Editing a minibinder against F0F1 ATP synthase subunit delta

The target is F0F1 ATP synthase subunit delta from Zoogloeaceae.

Target sequence: MAENVTIARPYADAAFELARGAGALGPWSEALDRLAALAADSTMRACISDPKLTAGQLVQLVLDVAGTLSAEQQNFVRVLVDNERLQVLPEIRDLFVALKNEHEGVLEAEIASAFPSTMQR

Starting binder: QSEEELRREIRRLKKKIKKTERRLRRARERGDEDEEEVENELLTLYILLLVKRRMLEEVIEEEEEEEQ

Every structure and every change in binding described here is predicted, not measured.

Q: Trial 1 makes I47L in the binder's second helix. How does it compare with the parent, the best design so far, which here is the starting binder?

A: Predicted binding is far weaker, so the parent stays. Binder I47 nestles against target L18, N75, F76 and V79, whereas the variant cannot be placed reliably on the target. Leucine is just as large and nonpolar but branches differently, which suggests that shape matters at this mostly hydrophobic patch.

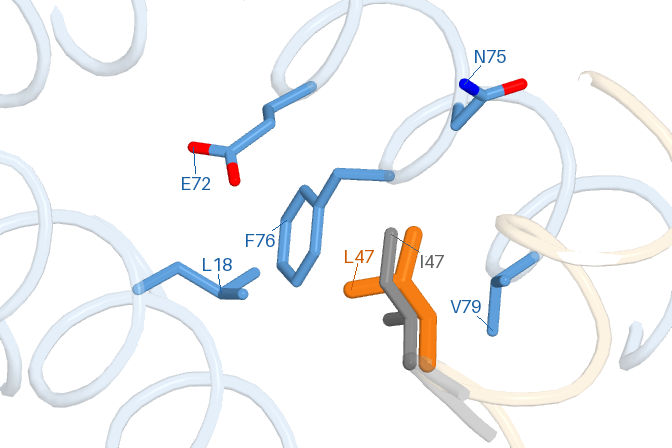
I47L is laid onto the parent's pose, with the old side chain gray, the new one orange, and target L18, N75, F76 and V79 blue. These views use one predicted model apiece and draw its polar contacts as dashes; the text follows the consensus of the predictions, so the two can differ.

Q: What does I47L+M55L do in trial 2?

A: The pair underperforms badly in silico and is dropped. In the parent, binder M55 lies against target P10 and Y11, while the variant has no dependable binding mode. I47L alone already causes a large loss, so the effect of M55L is unknown.

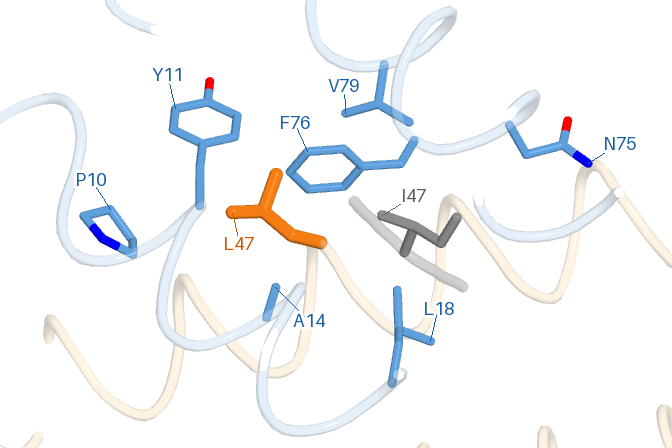
I47L is shown with target P10, Y11, L18, N75, F76 and V79.

Q: Trial 3 puts tyrosines on the second helix with L48Y+L50Y. What follows?

A: The modelled interaction gets much weaker, and neither edit is kept. Binder L48 only grazes target V79 and N83, but L50 rests on target A14, E17 and L18. The variant's placement is uncertain. Crowding by a bulky ring at position 50 is plausible, though either edit could be responsible.

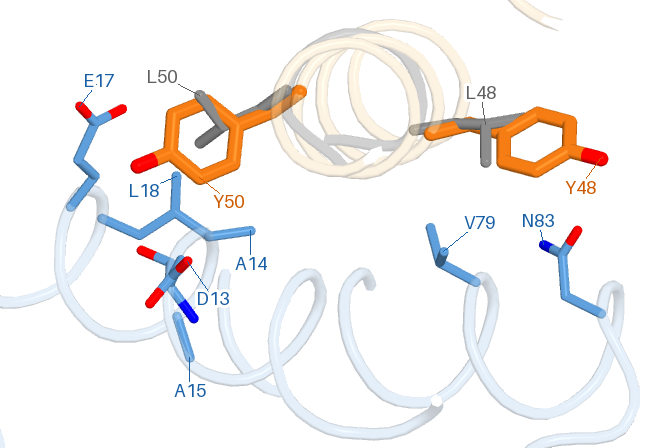
L48Y+L50Y is overlaid on the parent's pose beside target A14, E17, L18, V79 and N83.

Q: How does R54Q+E58D, farther along that helix, fare in trial 4?

A: Predicted binding is reduced, and the parent stands. Binder R54 contacts target P10 and D13 and forms a salt bridge with E17, while binder E58 leans on target R9. The variant sits differently: Q54 hydrogen-bonds to target R78, and D58 pairs with R78 and hydrogen-bonds to target N75. These new polar contacts apparently do not make up for the original arrangement.

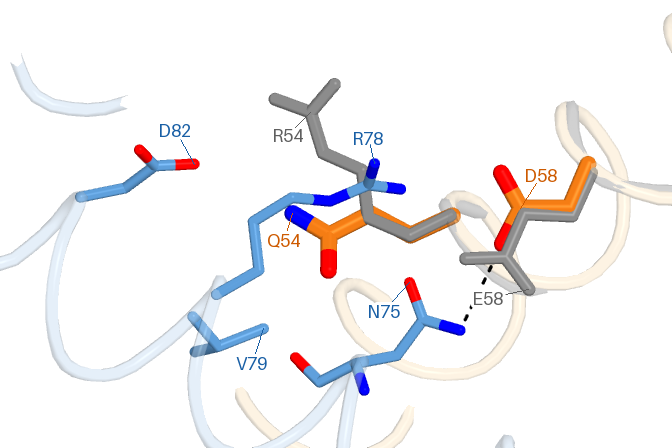
R54Q+E58D appears with target N75, R78, V79 and D82, with the parent laid onto the new pose.

Q: Trial 5 reverses a charge with E58K. What is the effect?

A: This edit is expected to hurt greatly and is discarded. Binder E58 sits near the like charge of target D13, so lysine might seem a good match, yet no convincing complex emerges. One possible reason is that target R9, which E58 touches, repels a positive side chain.

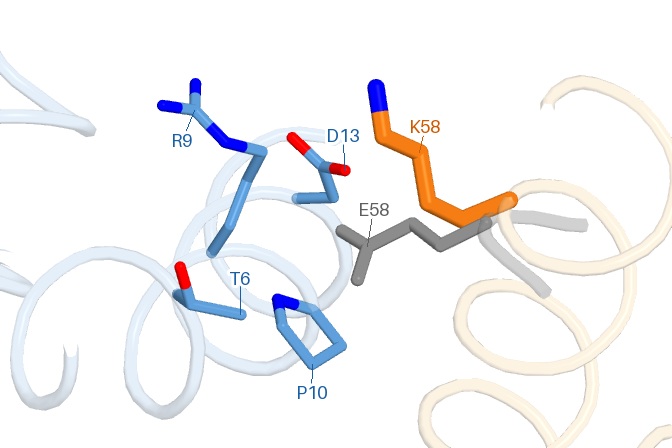
E58K is shown with target T6, R9, P10 and D13.

Q: What happens with L50F+V51R in trial 6?

A: Predicted binding is much weaker, so both edits are left behind. Binder L50 covers target A14, E17 and L18, and binder V51 meets target Y11. The variant finds no trustworthy fit, perhaps because a ring and a long charged chain are hard to accommodate where smaller nonpolar residues sit.

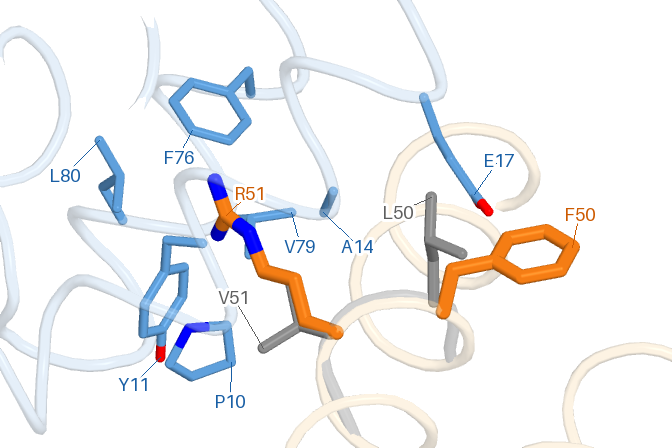
L50F+V51R is placed on the parent's pose near target P10, Y11, A14, E17 and F76.

Q: Trial 7 tries I47H. How does it do?

A: It underperforms the parent by a wide margin in silico and is not kept. Isoleucine's contacts with target L18, N75, F76 and V79 give way to an uncertain placement. Histidine's flat, polar ring probably suits this greasy surface poorly.

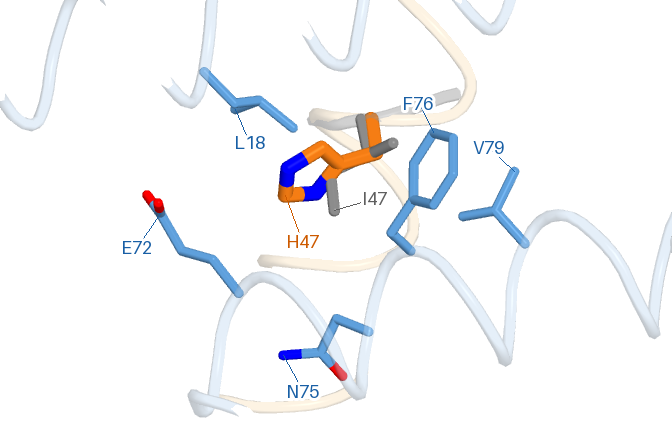
I47H is superimposed on the parent's pose among target L18, N75, F76 and V79.

Q: What does E5R, on the binder's first helix, do in trial 8?

A: Predicted binding is weaker, and E5 stays. Neither side chain touches the target consistently. Elsewhere, binder R54 gains a salt bridge with target D13, and binder E58 loses its contact with target R9. These shifts do not clearly explain the loss.

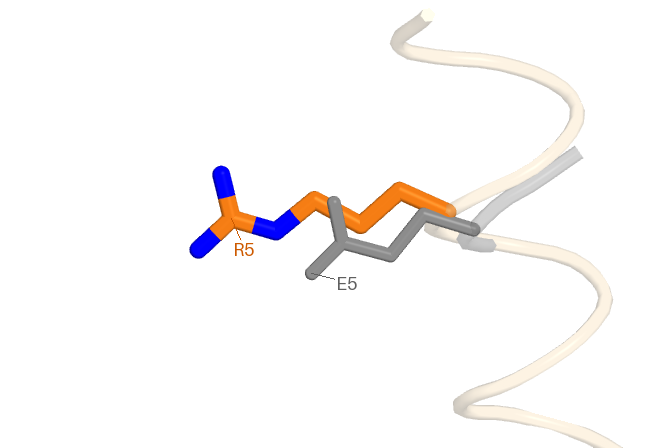
E5R is shown with no target residue close enough to draw.

Q: Trial 9 introduces lysines with T44K+V51K. What is the result?

A: The modelled interaction gets far weaker, and the pair is dropped. Binder T44 brushes target N75, R78 and V79, and binder V51 rests on target Y11, but the variant's contacts cannot be assigned reliably. As in trial 6, a long positive residue at position 51 accompanies a large loss, although neither trial isolates it.

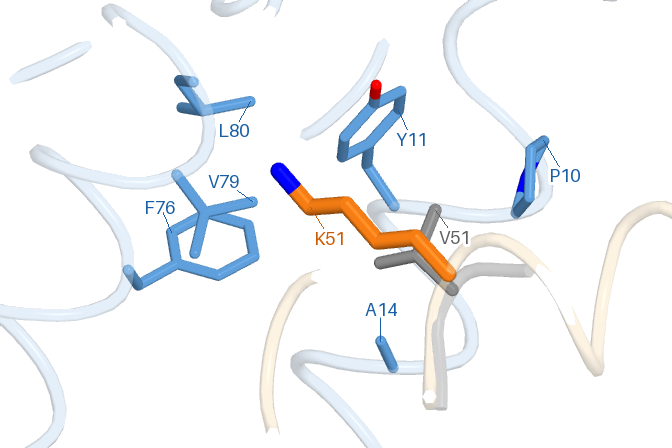
V51K is laid onto the parent's pose near target P10, Y11, A14, F76 and V79.

Q: How does E65R, near the end of the second helix, fare in trial 10?

A: Predicted binding is essentially unchanged, and the parent is retained. Neither glutamate nor arginine makes lasting contact with the target, which probably explains why the charge matters little here.

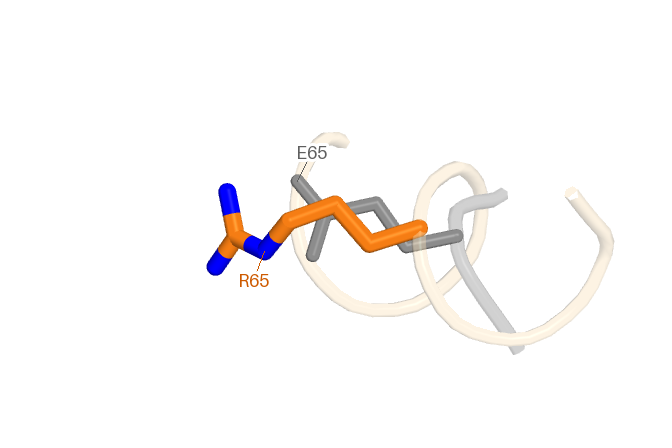
E65R appears with no target residue within drawing range.

Q: Trial 11 makes I47E. What happens?

A: Predicted binding is sharply reduced, so I47 remains. The variant has no reliable position on the target. Glutamate would bring a charge against target L18, F76 and V79, likely shedding its water without gaining a partner.

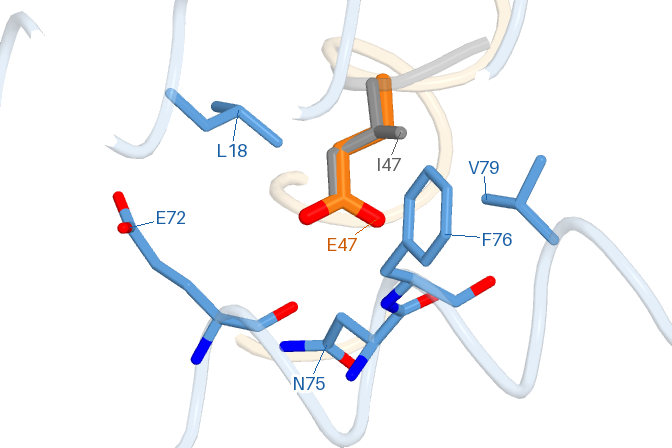
I47E is overlaid on the parent's pose with target L18, E72, N75, F76 and V79.

Q: What comes of shortening a side chain with L50V in trial 12?

A: The edit is expected to hurt severely and is set aside. Binder L50 reaches target A14, E17 and L18, whereas the valine variant yields no credible complex. Valine may fall short of that surface, and it is also less favorable in a helix.

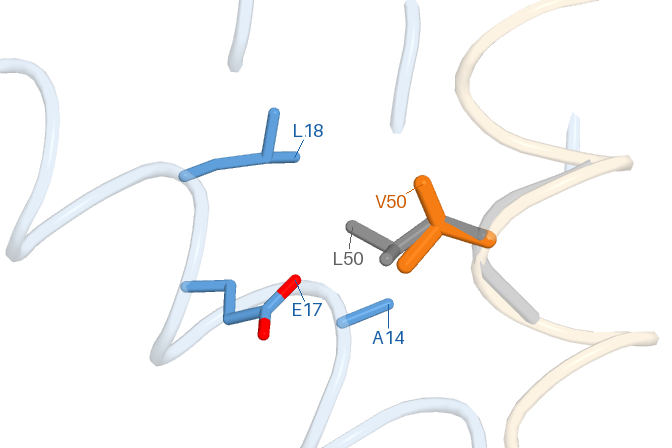
L50V is set on the parent's pose beside target A14, E17 and L18.

Q: Trial 13 removes a negative charge from each helix with E5M+E37A. What is the effect?

A: The modelled interaction stays about the same, and neither edit is adopted. Both binder positions lack steady contact with the target, before and after.

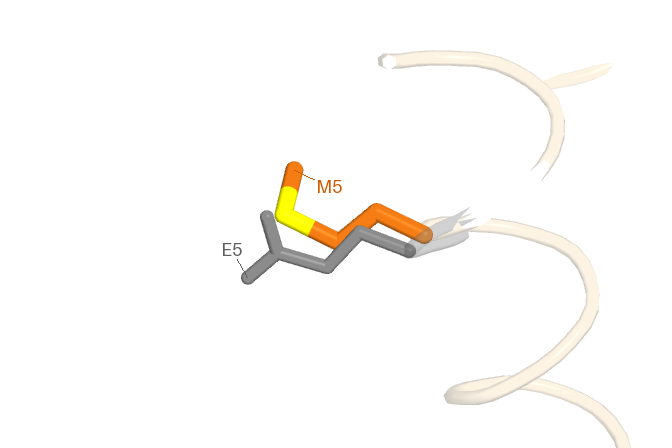
E5M is shown without target residues, as none lies near enough.

Q: How does E58Y fare in trial 14?

A: Predicted binding is stronger, and this variant becomes the parent. Binder Y58 keeps the contact with target R9, adds one with P10, and hydrogen-bonds to D13 where glutamate faced a like charge. A neutral ring with a hydroxyl seems to suit this mixed-charge spot better than either glutamate or lysine.

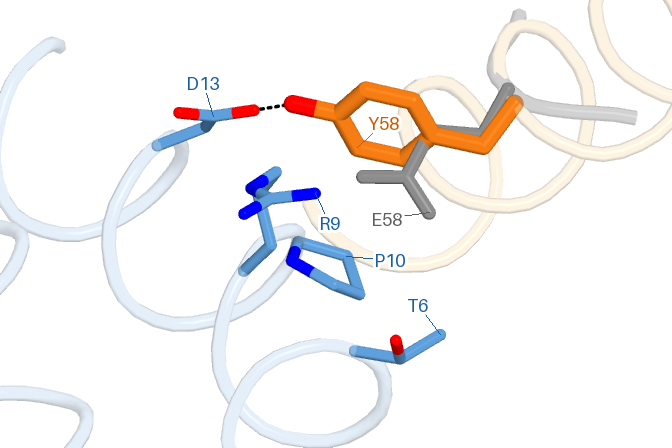
E58Y is shown with target T6, R9, P10 and D13.

Q: Trial 15 makes T44A in the parent carrying Y58. What follows?

A: Predicted binding is improved, and the edit is carried forward. In this parent, binder T44 lies against target V79, while A44 meets target N75 instead. Binder N40 also gains a hydrogen bond to N75, and binder L43 gains contact with target A71 and E72. The smaller residue may let this stretch of helix settle closer.

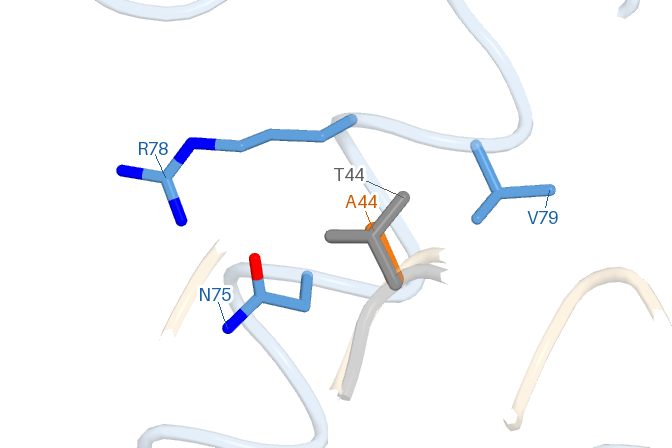
T44A appears beside target N75, R78 and V79.

Q: What does L43Q+L48A do in trial 16?

A: The pair roughly matches the parent in silico and is not adopted. Binder L43 touches target A71, E72 and N75, whereas Q43 stays against E72 and hydrogen-bonds to its backbone and to N75. Binder A48 sits on target V79, which L48 only skims. The edits may each be neutral or may offset one another.

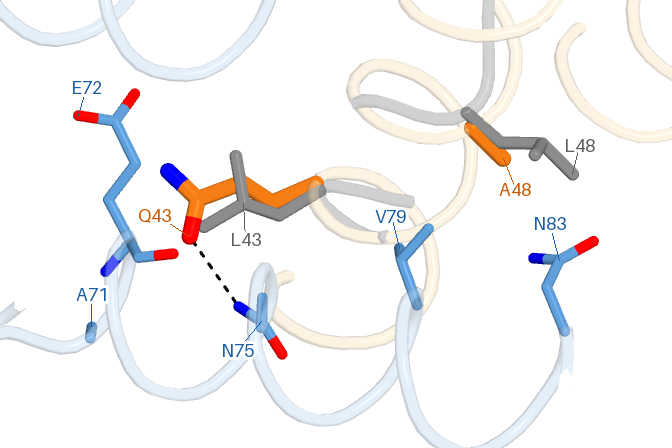
L43Q+L48A is shown with target A71, E72, N75, V79 and N83.

Q: Trial 17 combines a loop edit and a helix edit in R30G+L43Q. How does it compare?

A: It outperforms the parent in silico and takes its place. Binder Q43 gives up leucine's contact with target A71, keeps those with E72 and N75, and hydrogen-bonds to N75. Binder N40 now also presses against N75. Loop position 30 has no persistent target contact either way, though glycine could ease the turn between the helices. Neither edit is tested alone, so the credit cannot be assigned.

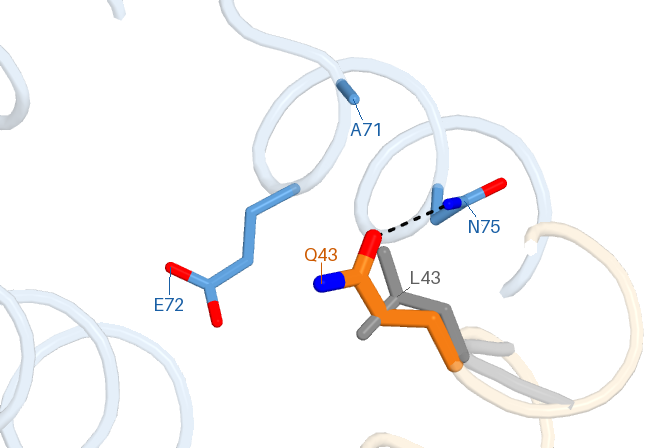
L43Q is shown with target A71, E72 and N75.

Q: What happens with A44T+E65R in trial 18?

A: Predicted binding is about unchanged, so the parent stays. Binder A44 now only brushes target N75 and V79, the restored threonine rests on V79, and binder position 65 still makes no steady contact. Alanine's earlier advantage may depend on its neighbors, although E65R complicates the comparison.

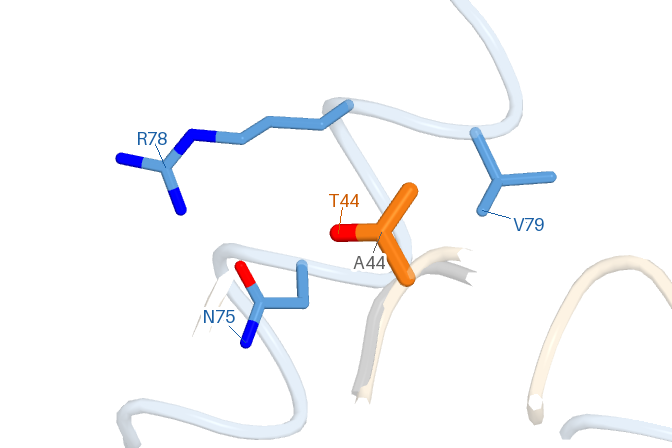
A44T appears with target N75, R78 and V79.

The best design overall comes from trial 17 and carries R30G+L43Q+T44A+E58Y. Its predicted binding is far stronger than the starting binder's, and its interface is modelled with confidence.

Final binder: QSEEELRREIRRLKKKIKKTERRLRRAREGGDEDEEEVENELQALYILLLVKRRMLEYVIEEEEEEEQ

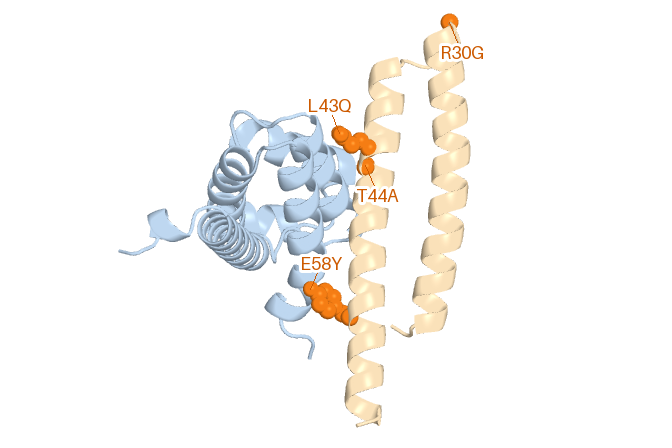
The whole final complex has the target in pale blue and the binder in pale orange, with side chains that differ from the start as orange spheres.

Against this target, the predictions favor a helix with a closely fitted nonpolar center. Binder I47 sits on target L18, N75, F76 and V79, binder L50 on target A14 and L18, and binder L48 on target V79. Binder V51 and M55 cover target P10 and Y11.

On either side of that center, the favored side chains both pack and make polar bonds. At one end, binder R54 forms a salt bridge with target D13, while binder Y58 hydrogen-bonds to D13 and lies on target R9 and P10. At the other, binder N40 and Q43 hydrogen-bond to target N75, though glutamine's own benefit is unproven. Alanine at binder position 44 is expected to help in at least one setting.

The predictions argue against leucine, histidine or glutamate at binder position 47, valine at 50 and lysine at 58. Paired edits also cast doubt on aromatic rings at 50, long positive side chains at 51 and shortening both 54 and 58. Charge edits away from the interface bring no predicted gain, and E5R is expected to hurt.